# Side chains at the interface of a cellobiose phosphorylase minibinder

The starting design is a helical minibinder of 67 residues, modelled against cellobiose phosphorylase from Legionellaceae. All structures and binding effects described here are computed, and would need experiments to confirm them.

Target sequence: MIALKTIVLCADDFGLNAGVSQGILKLVRMNRLSAVSCMVNMPDFLVHAPELRALKKQVQIGLHFNLTEGTFLSIPGKPCFSLNELLIKTHLASIKLAFIAQEFKQQLEQFVQVIGRFPDFIDGHQHVHQFPRIRQVILDLYEQQLRQHGTSIRATYPTISTQQYTRKAKILALTGGKALRAQLNKASIPHNDYFSGIYDFAPKTNYRFLFRSWLSSLAQCALIMCHPGEASSEPDVIAPTRLIELHYFLSDEFVTDCREYGVQLAGTSDSNVL

Starting design: FDGFSLFDFENITEEDFERFLQMLRENPFSLEQRMRYFAEFLRLIENGGEADLSGESDEDFDRRFFA

Here is the predicted structure of the unmutated complex.
């Protein structure tokens, strides 16, 4: 009997809009996800979070720290950064660390109040949690408020080795992924050993083929991010691919593919997969 | 910005990335220029040095690329 490989399948962007939140809830009810990551500053979070809270025994629920979509909680009505502004301010210029800390605390407080427990894990929308200075703020606050709860932090480095999207994986490593992984190890903070879910988010891309390549290349365990969602009337540049991903994870093909490669989906009681 | 000619975008290294960041620091660019050059650098890496003919906005690229 070959050893069974394991994935933590995490759906990102819960709360972004109704279609995304509803698509994720559908997958949770069908036991097709290991984890859900929440954008607590987005308006739809409050609308659909009660349903997610009712399912908290079926999945891990994490904070998807968000600095680039919608408005800040710490300054009501103020738009979040563009990603490029944030990349520059974190990599080249002084970003106001106290502001980032206050915003993180406000998003954490919103999460706890609405979900009813501390996050099982932290990651970042557009991977902002790994950016210089931001990761330092998060690590400092982790020591103060999260370590006692056993919270893990998503590492985007190293990735599952495939021949696909290696340039994009390198960008994630360069923009803080490698540095965050090293700091998580040094601080003995729980994190995933491998990461994937990286692709071009183009509707023409065969998502099932990509997913099968991740399953086949997986050594023992990995976190795979995904972005499923139903259609929504709100603008969303990856909306077509969200629907493609949703249909795949709802399908019998997903179950068959995992079985073919000897991969099991991690559950809420199987926390040693990270 | 002619500094992009210094890079082999198919084989970008950690040293190349730091060199690019240093070029942004050393030049008296506005914030808007730095943002534009950073976005273009990322597009060139993704496209292997080829021009991006998609017509995709920087905002949409960023959302798709860092999804």
């Amino acid at each position: 009997m070959i050893a069974l490989k394991t994935i933590v399948l995490c759906a990102d962007d819960f709360g972004l809009n109704a279609g995304v939140s509803q698509g994720i809830l559908k997958l949770v009810r069908m036991n097709r996800l290991s984890a859900v990551s929440c954008m607590v500053n987005m308006p739809d979070f409050l609308v659909h979070a009660p349903e997610l809270r009712a399912l908290k025994k079926q999945v891990q629920i994490g904070l998807h720290f968000n600095l680039t979509e919608g408005t800040f909680l710490s300054i009501p009505g103020k738009p979040c950064f563009s990603l490029n502004e944030l990349l520059i301010k974190t990599h080249l210029a002084s970003i106001k660390l106290a502001f980032i800390a206050q915003e993180f605390k406000q998003q954490l407080e919103q999460f706890v109040q609405v979900i009813g427990r501390f996050p099982d894990f932290i990651d970042g929308h557009q991977h902002v949690h790994q950016f210089p200075r931001i990761r330092q703020v998060i690590l400092d606050l982790y020591e103060q408020q999260l370590r006692q709860h056993g919270t893990s932090i998503r590492a985007t480095y190293p990735t599952i080795s495939t021949q696909q999207y290696t340039r994009k994986a390198k960008i994630l490593a360069l923009t803080g992924g490698k540095a965050l992984r090293a700091q998580l190890n040094k601080a003995s903070i729980p994190h995933n050993d491998y990461f994937s879910g990286i692709y071009d988010f183009a509707p023409k891309t065969n998502y099932r083929f990509l997913f099968r390549s991740w399953l086949s290349s997986l050594a023992q365990c990995a976190l795979i991010m995904c972005h499923p969602g139903e259609a929504s009337s709100e603008p969303d540049v990856i909306a077509p691919t969200r629907l493609i991903e949703l249909h795949y994870f709802l399908s019998d093909e997903f179950v068959t593919d995992c079985r073919e490669y000897g991969v099991q989906l991690a559950g809420t009681s199987d926390s040693n997969v990270l | 910005f002619d500094g992009f000619s210094l890079f082999d975008f198919e084989n970008i290294t950690e040293e190349d990335f730091e060199r690019f960041l240093q070029m942004l620091r050393e030049n008296p660019f506005s914030l808007e220029q730095r943002m534009r050059y950073f976005a273009e650098f990322l597009r060139l890496i993704e496209n292997g040095g080829e021009a991006d003919l998609s017509g995709e906005s920087d905002e949409d690229f960023d959302r798709r690329f860092f999804a």

The binder's second helix lays Phe17 against the target's His91 and Leu174, while its Glu14 forms a salt bridge with target Lys178. The third helix runs from target Asn84, Glu85, Leu87 and Ile88 across to Ile171. The fourth helix and the chain's end reach the target loops around Gln126, Phe201 and Val237.

Each mutant is made from, and compared with, the best design so far, called the reference. At first this is the starting design.

## Helices 2 and 3 against the target's helices

M35H is predicted to weaken binding. The binder's Met35, in helix 3, lies along target Asn84 and Glu85. Histidine keeps both contacts and adds Ile88, but binder Asp62 loses its backbone hydrogen bond to target Gln126. A rigid ring may fit here less comfortably than a flexible chain.

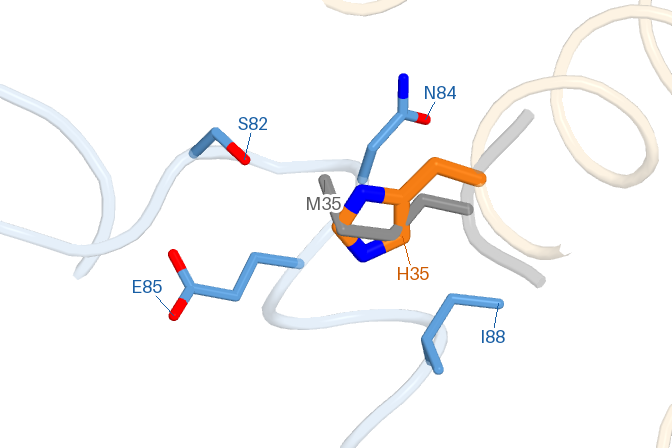
M35H beside target Asn84, Glu85 and Ile88, with the old side chain in gray, the new one in orange and target residues in blue. Throughout, dashed lines are the polar contacts of just the one model drawn; the text counts only contacts that most of the models share.

With F17Q, in helix 2, predicted affinity decreases sharply. Glutamine still touches target Leu174 and forms a hydrogen bond to its backbone, but gives up phenylalanine's contact with His91. The new bond apparently cannot replace a broad ring spanning both residues.

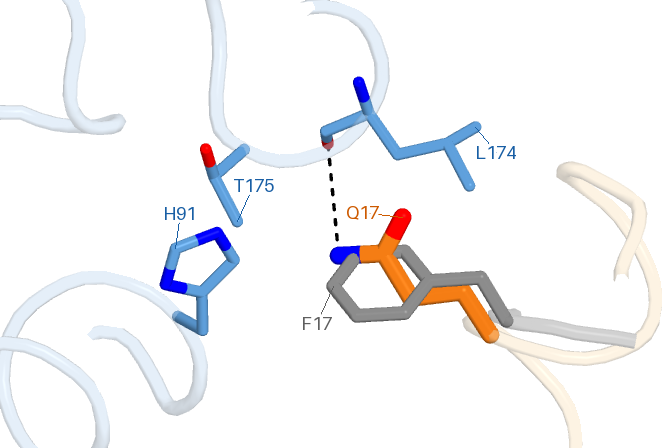
F17Q with target His91, Leu174 and Thr175.

## Position 61 in helix 4

F61W is predicted to strengthen binding, and this mutant becomes the reference. Neither phenylalanine nor tryptophan touches the target consistently. Elsewhere, binder Glu14 settles against target Lys178 and binder Leu31 leaves target Ile88. The contacts do not explain the gain, though the larger ring could influence how the binder holds its shape.

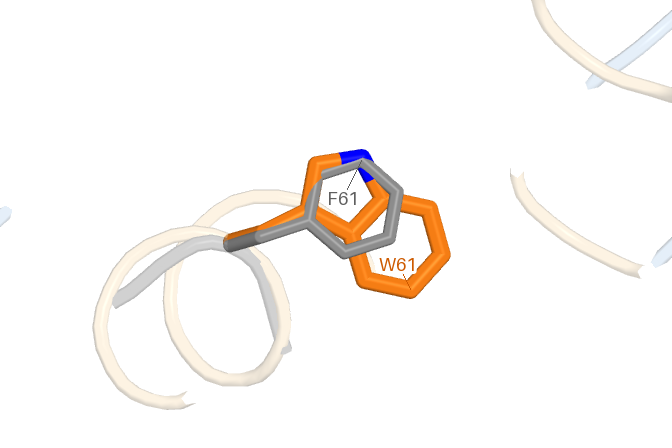
F61W, with no target residue near enough to be drawn.

## The surface around target His91 and Ile88

F17Y leaves predicted affinity about the same, so Phe17 stays. Tyrosine preserves the ring's contacts with target His91 and Leu174 and adds a hydrogen bond to His91. Meanwhile, binder Leu21 loses target Leu92, and binder Phe66 loses target Leu87. Set beside glutamine, this suggests that the ring matters more than an added hydrogen bond.

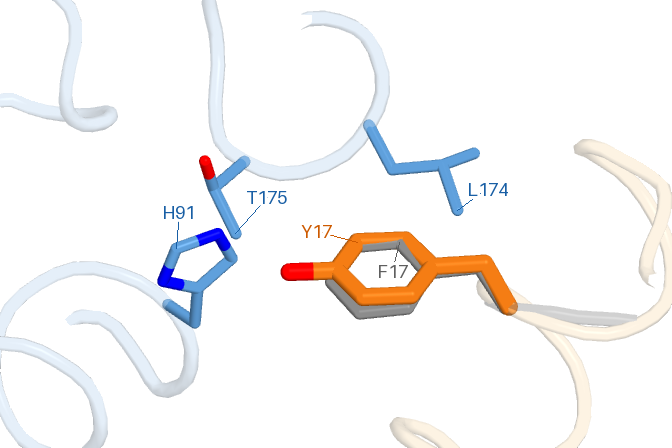
F17Y with target His91, Leu174 and Thr175.

The F38N mutant ranks far worse. In the reference, Phe38 extends from helix 3 onto target Leu87, Ile88 and His91. With asparagine, the binder cannot be placed reliably, so its contacts are unknown. A small polar amide is probably poor cover for this largely hydrophobic patch.

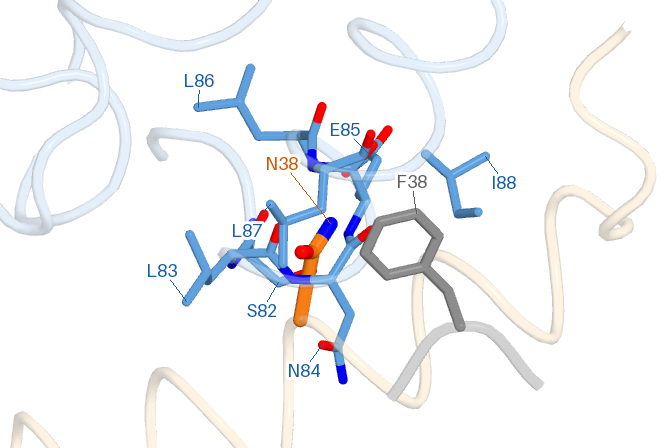
F38N laid onto the reference's pose, near target Asn84, Leu87 and Ile88.

Predicted affinity is lower for F38H. Histidine still meets target Leu87 and Ile88 but no longer reaches His91. Binder Phe17 also loses His91, and binder Glu14 sits less closely against target Lys178, although the backbone of binder Met35 gains a hydrogen bond to target Asn84. The smaller, more polar ring seems to do only part of phenylalanine's job.

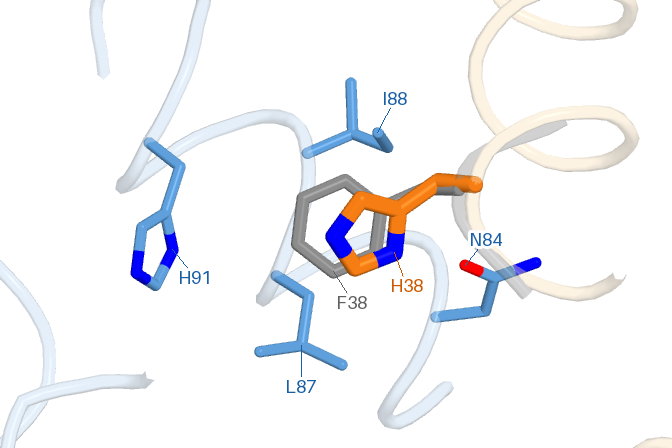
F38H with target Asn84, Leu87, Ile88 and His91.

F38D is predicted to weaken binding greatly. As with asparagine, no dependable bound arrangement emerges. Burying a charge where phenylalanine met target Leu87 and Ile88 would mean stripping away its water with little in return, a likely reason for the drop.

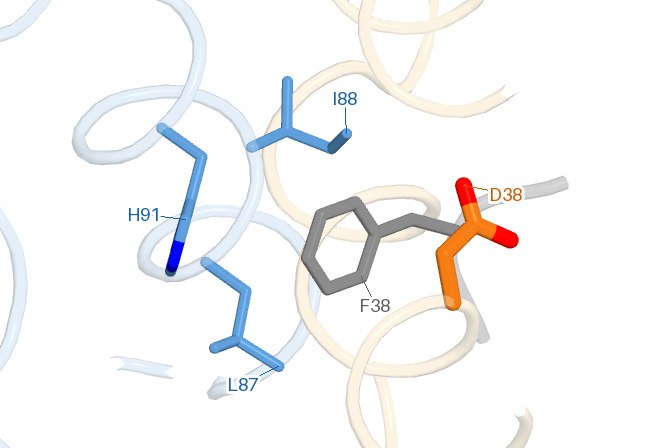
F38D laid onto the reference's pose, with target Leu87, Ile88 and His91.

## Along the target from Leu83 to Leu92

D62E, in helix 4, ranks about level with the reference and is not kept. Binder Asp62 touches target Leu83 and bonds through its backbone to Gln126. The longer glutamate retains these contacts and adds hydrogen bonds to target Asn84, which also gains a bond from binder Met35's backbone. Such bonds may bring little net benefit because they replace bonds to water.

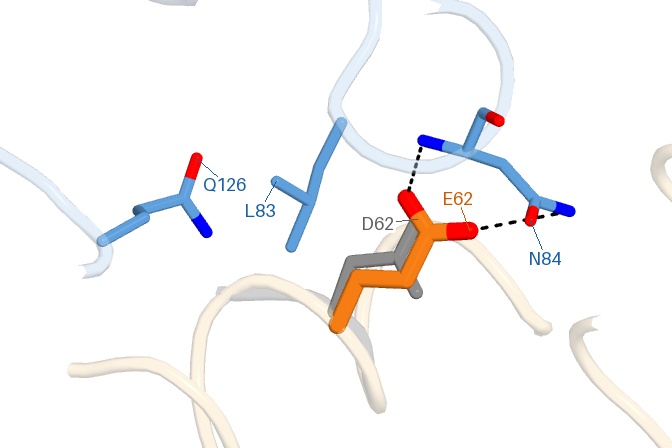
D62E with target Leu83, Asn84 and Gln126.

Reversing a charge in helix 2 with R25E makes little difference to predicted affinity, and the reference stands. Arginine rests against target Leu92, whereas glutamate only grazes it. Neither that contact nor the positive charge appears essential.

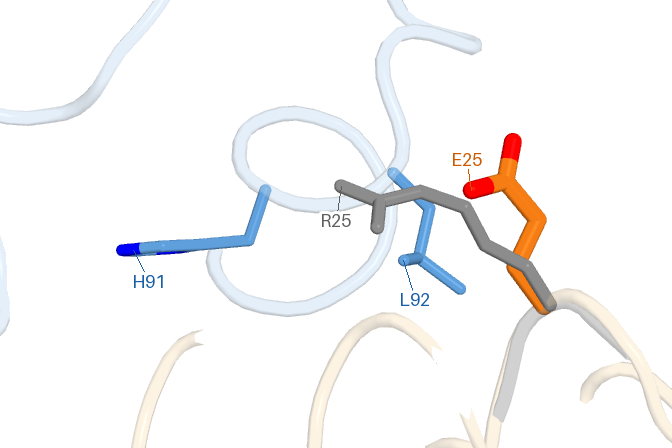
R25E with target His91 and Leu92.

For M35Q, predicted affinity is essentially unchanged, and Met35 is retained. Glutamine covers target Asn84, Glu85 and Ile88, as methionine does in the current reference, though binder Glu46 loses its backbone hydrogen bond to target Arg167. An uncharged, flexible chain of similar length seems sufficient.

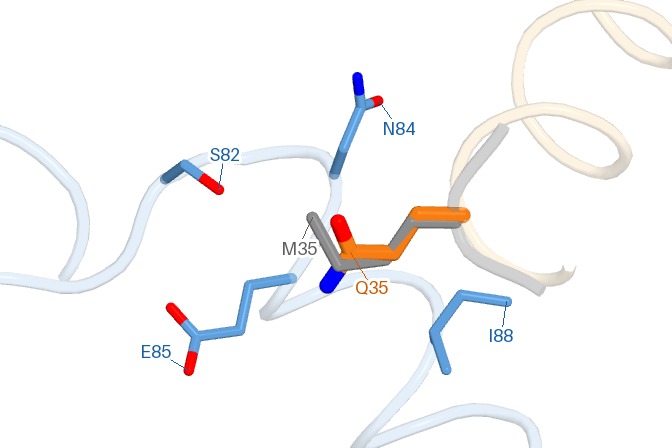
M35Q with target Asn84, Glu85 and Ile88.

F17T ranks worse. The short threonine loses target His91 and scarcely reaches Leu174. Binder Glu14 also loosens against target Lys178, and binder Glu46 loses its backbone bond to target Arg167. This again points to a need for an aromatic ring, although the contacts do not show why glutamine costs more than threonine.

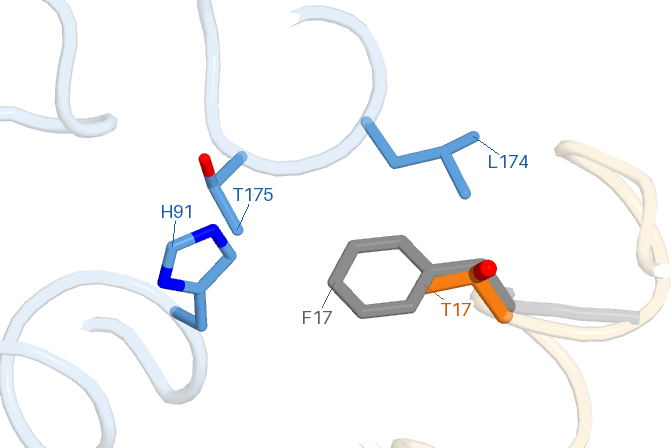
F17T with target His91, Leu174 and Thr175.

## Helix 4 near target Leu83 and Ile171

Predicted affinity increases with D62V, which joins F61W in the new reference. Valine keeps aspartate's contact with target Leu83 and adds Leu87, while this position's backbone bond to Gln126 disappears. Since glutamate changed little, the likely advantage is a nonpolar side chain beside the leucines.

Shifts elsewhere may contribute. Binder Glu59 gains contact with target Ser82 and a hydrogen bond to the Leu83 backbone, and binder Glu46 bonds to the backbone of target Lys168. Binder Arg64, however, no longer nestles against target Asp200 and Ile238.

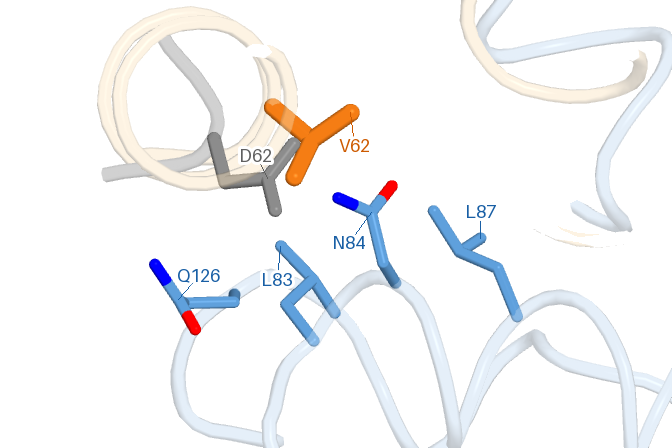
D62V with target Leu83, Asn84, Leu87 and Gln126.

The F65L mutant ranks about the same and is not carried forward. Like phenylalanine, leucine lies against target Lys168 and Ile171, but the backbone hydrogen bond to Lys168 is lost. Binder Arg64 loses its hold on target Asp200 and Phe201, while binder Leu31, Glu46 and Arg63 gain contacts with target Ile88, Lys168 and Gln126, respectively. A nonaromatic hydrophobic side chain appears adequate here.

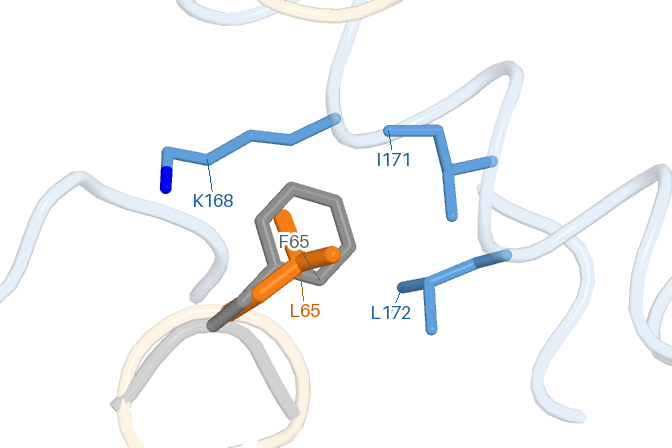
F65L with target Lys168, Ile171 and Leu172.

## Helix 3 beside target Glu85

M35D lowers predicted affinity. Aspartate only brushes target Asn84, Glu85 and Ile88, which methionine covers, and binder Glu59 loses its contacts with target Ser82 and Leu83. The side chain is probably too short, and its negative charge may be unwelcome beside Glu85.

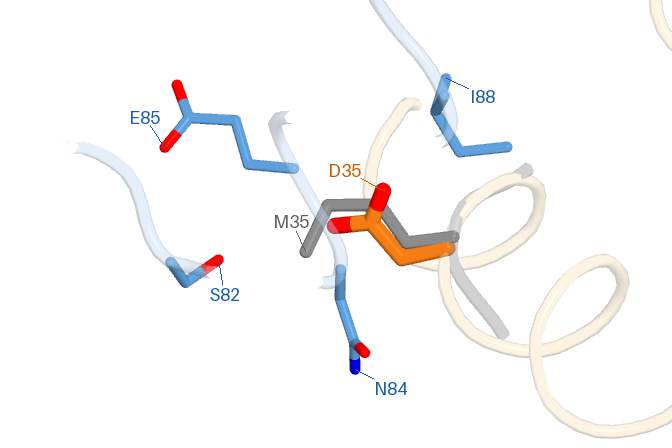
M35D with target Ser82, Asn84, Glu85 and Ile88.

## The whole interface

The best design carries F61W and D62V. It ranks far better than the starting design, and its interface is predicted with confidence.

Final design: FDGFSLFDFENITEEDFERFLQMLRENPFSLEQRMRYFAEFLRLIENGGEADLSGESDEDWVRRFFA

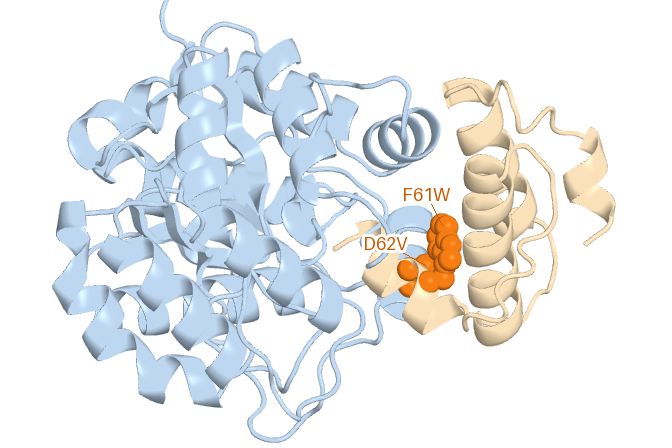
The final complex, with the target in pale blue, the binder in pale orange and the side chains from F61W and D62V as orange spheres.

The predictions favor a binder that covers the target's hydrophobic helical surface with aromatic rings: phenylalanine at position 38 against target Leu87, Ile88 and His91, and phenylalanine or tyrosine at 17 between target His91 and Leu174. They also favor valine at 62 beside target Leu83 and Leu87, a flexible, uncharged methionine or glutamine at 35, and tryptophan at 61, whose benefit seems indirect. Binder Phe66 makes broad contact too, but its importance is untested. Position 25 tolerates glutamate, and 65 tolerates leucine.

The same predictions argue against nonaromatic polar side chains at 17, smaller polar or charged ones at 38, and histidine or aspartate at 35. In these models, keeping the target's nonpolar surface covered counts for more than simply adding hydrogen bonds.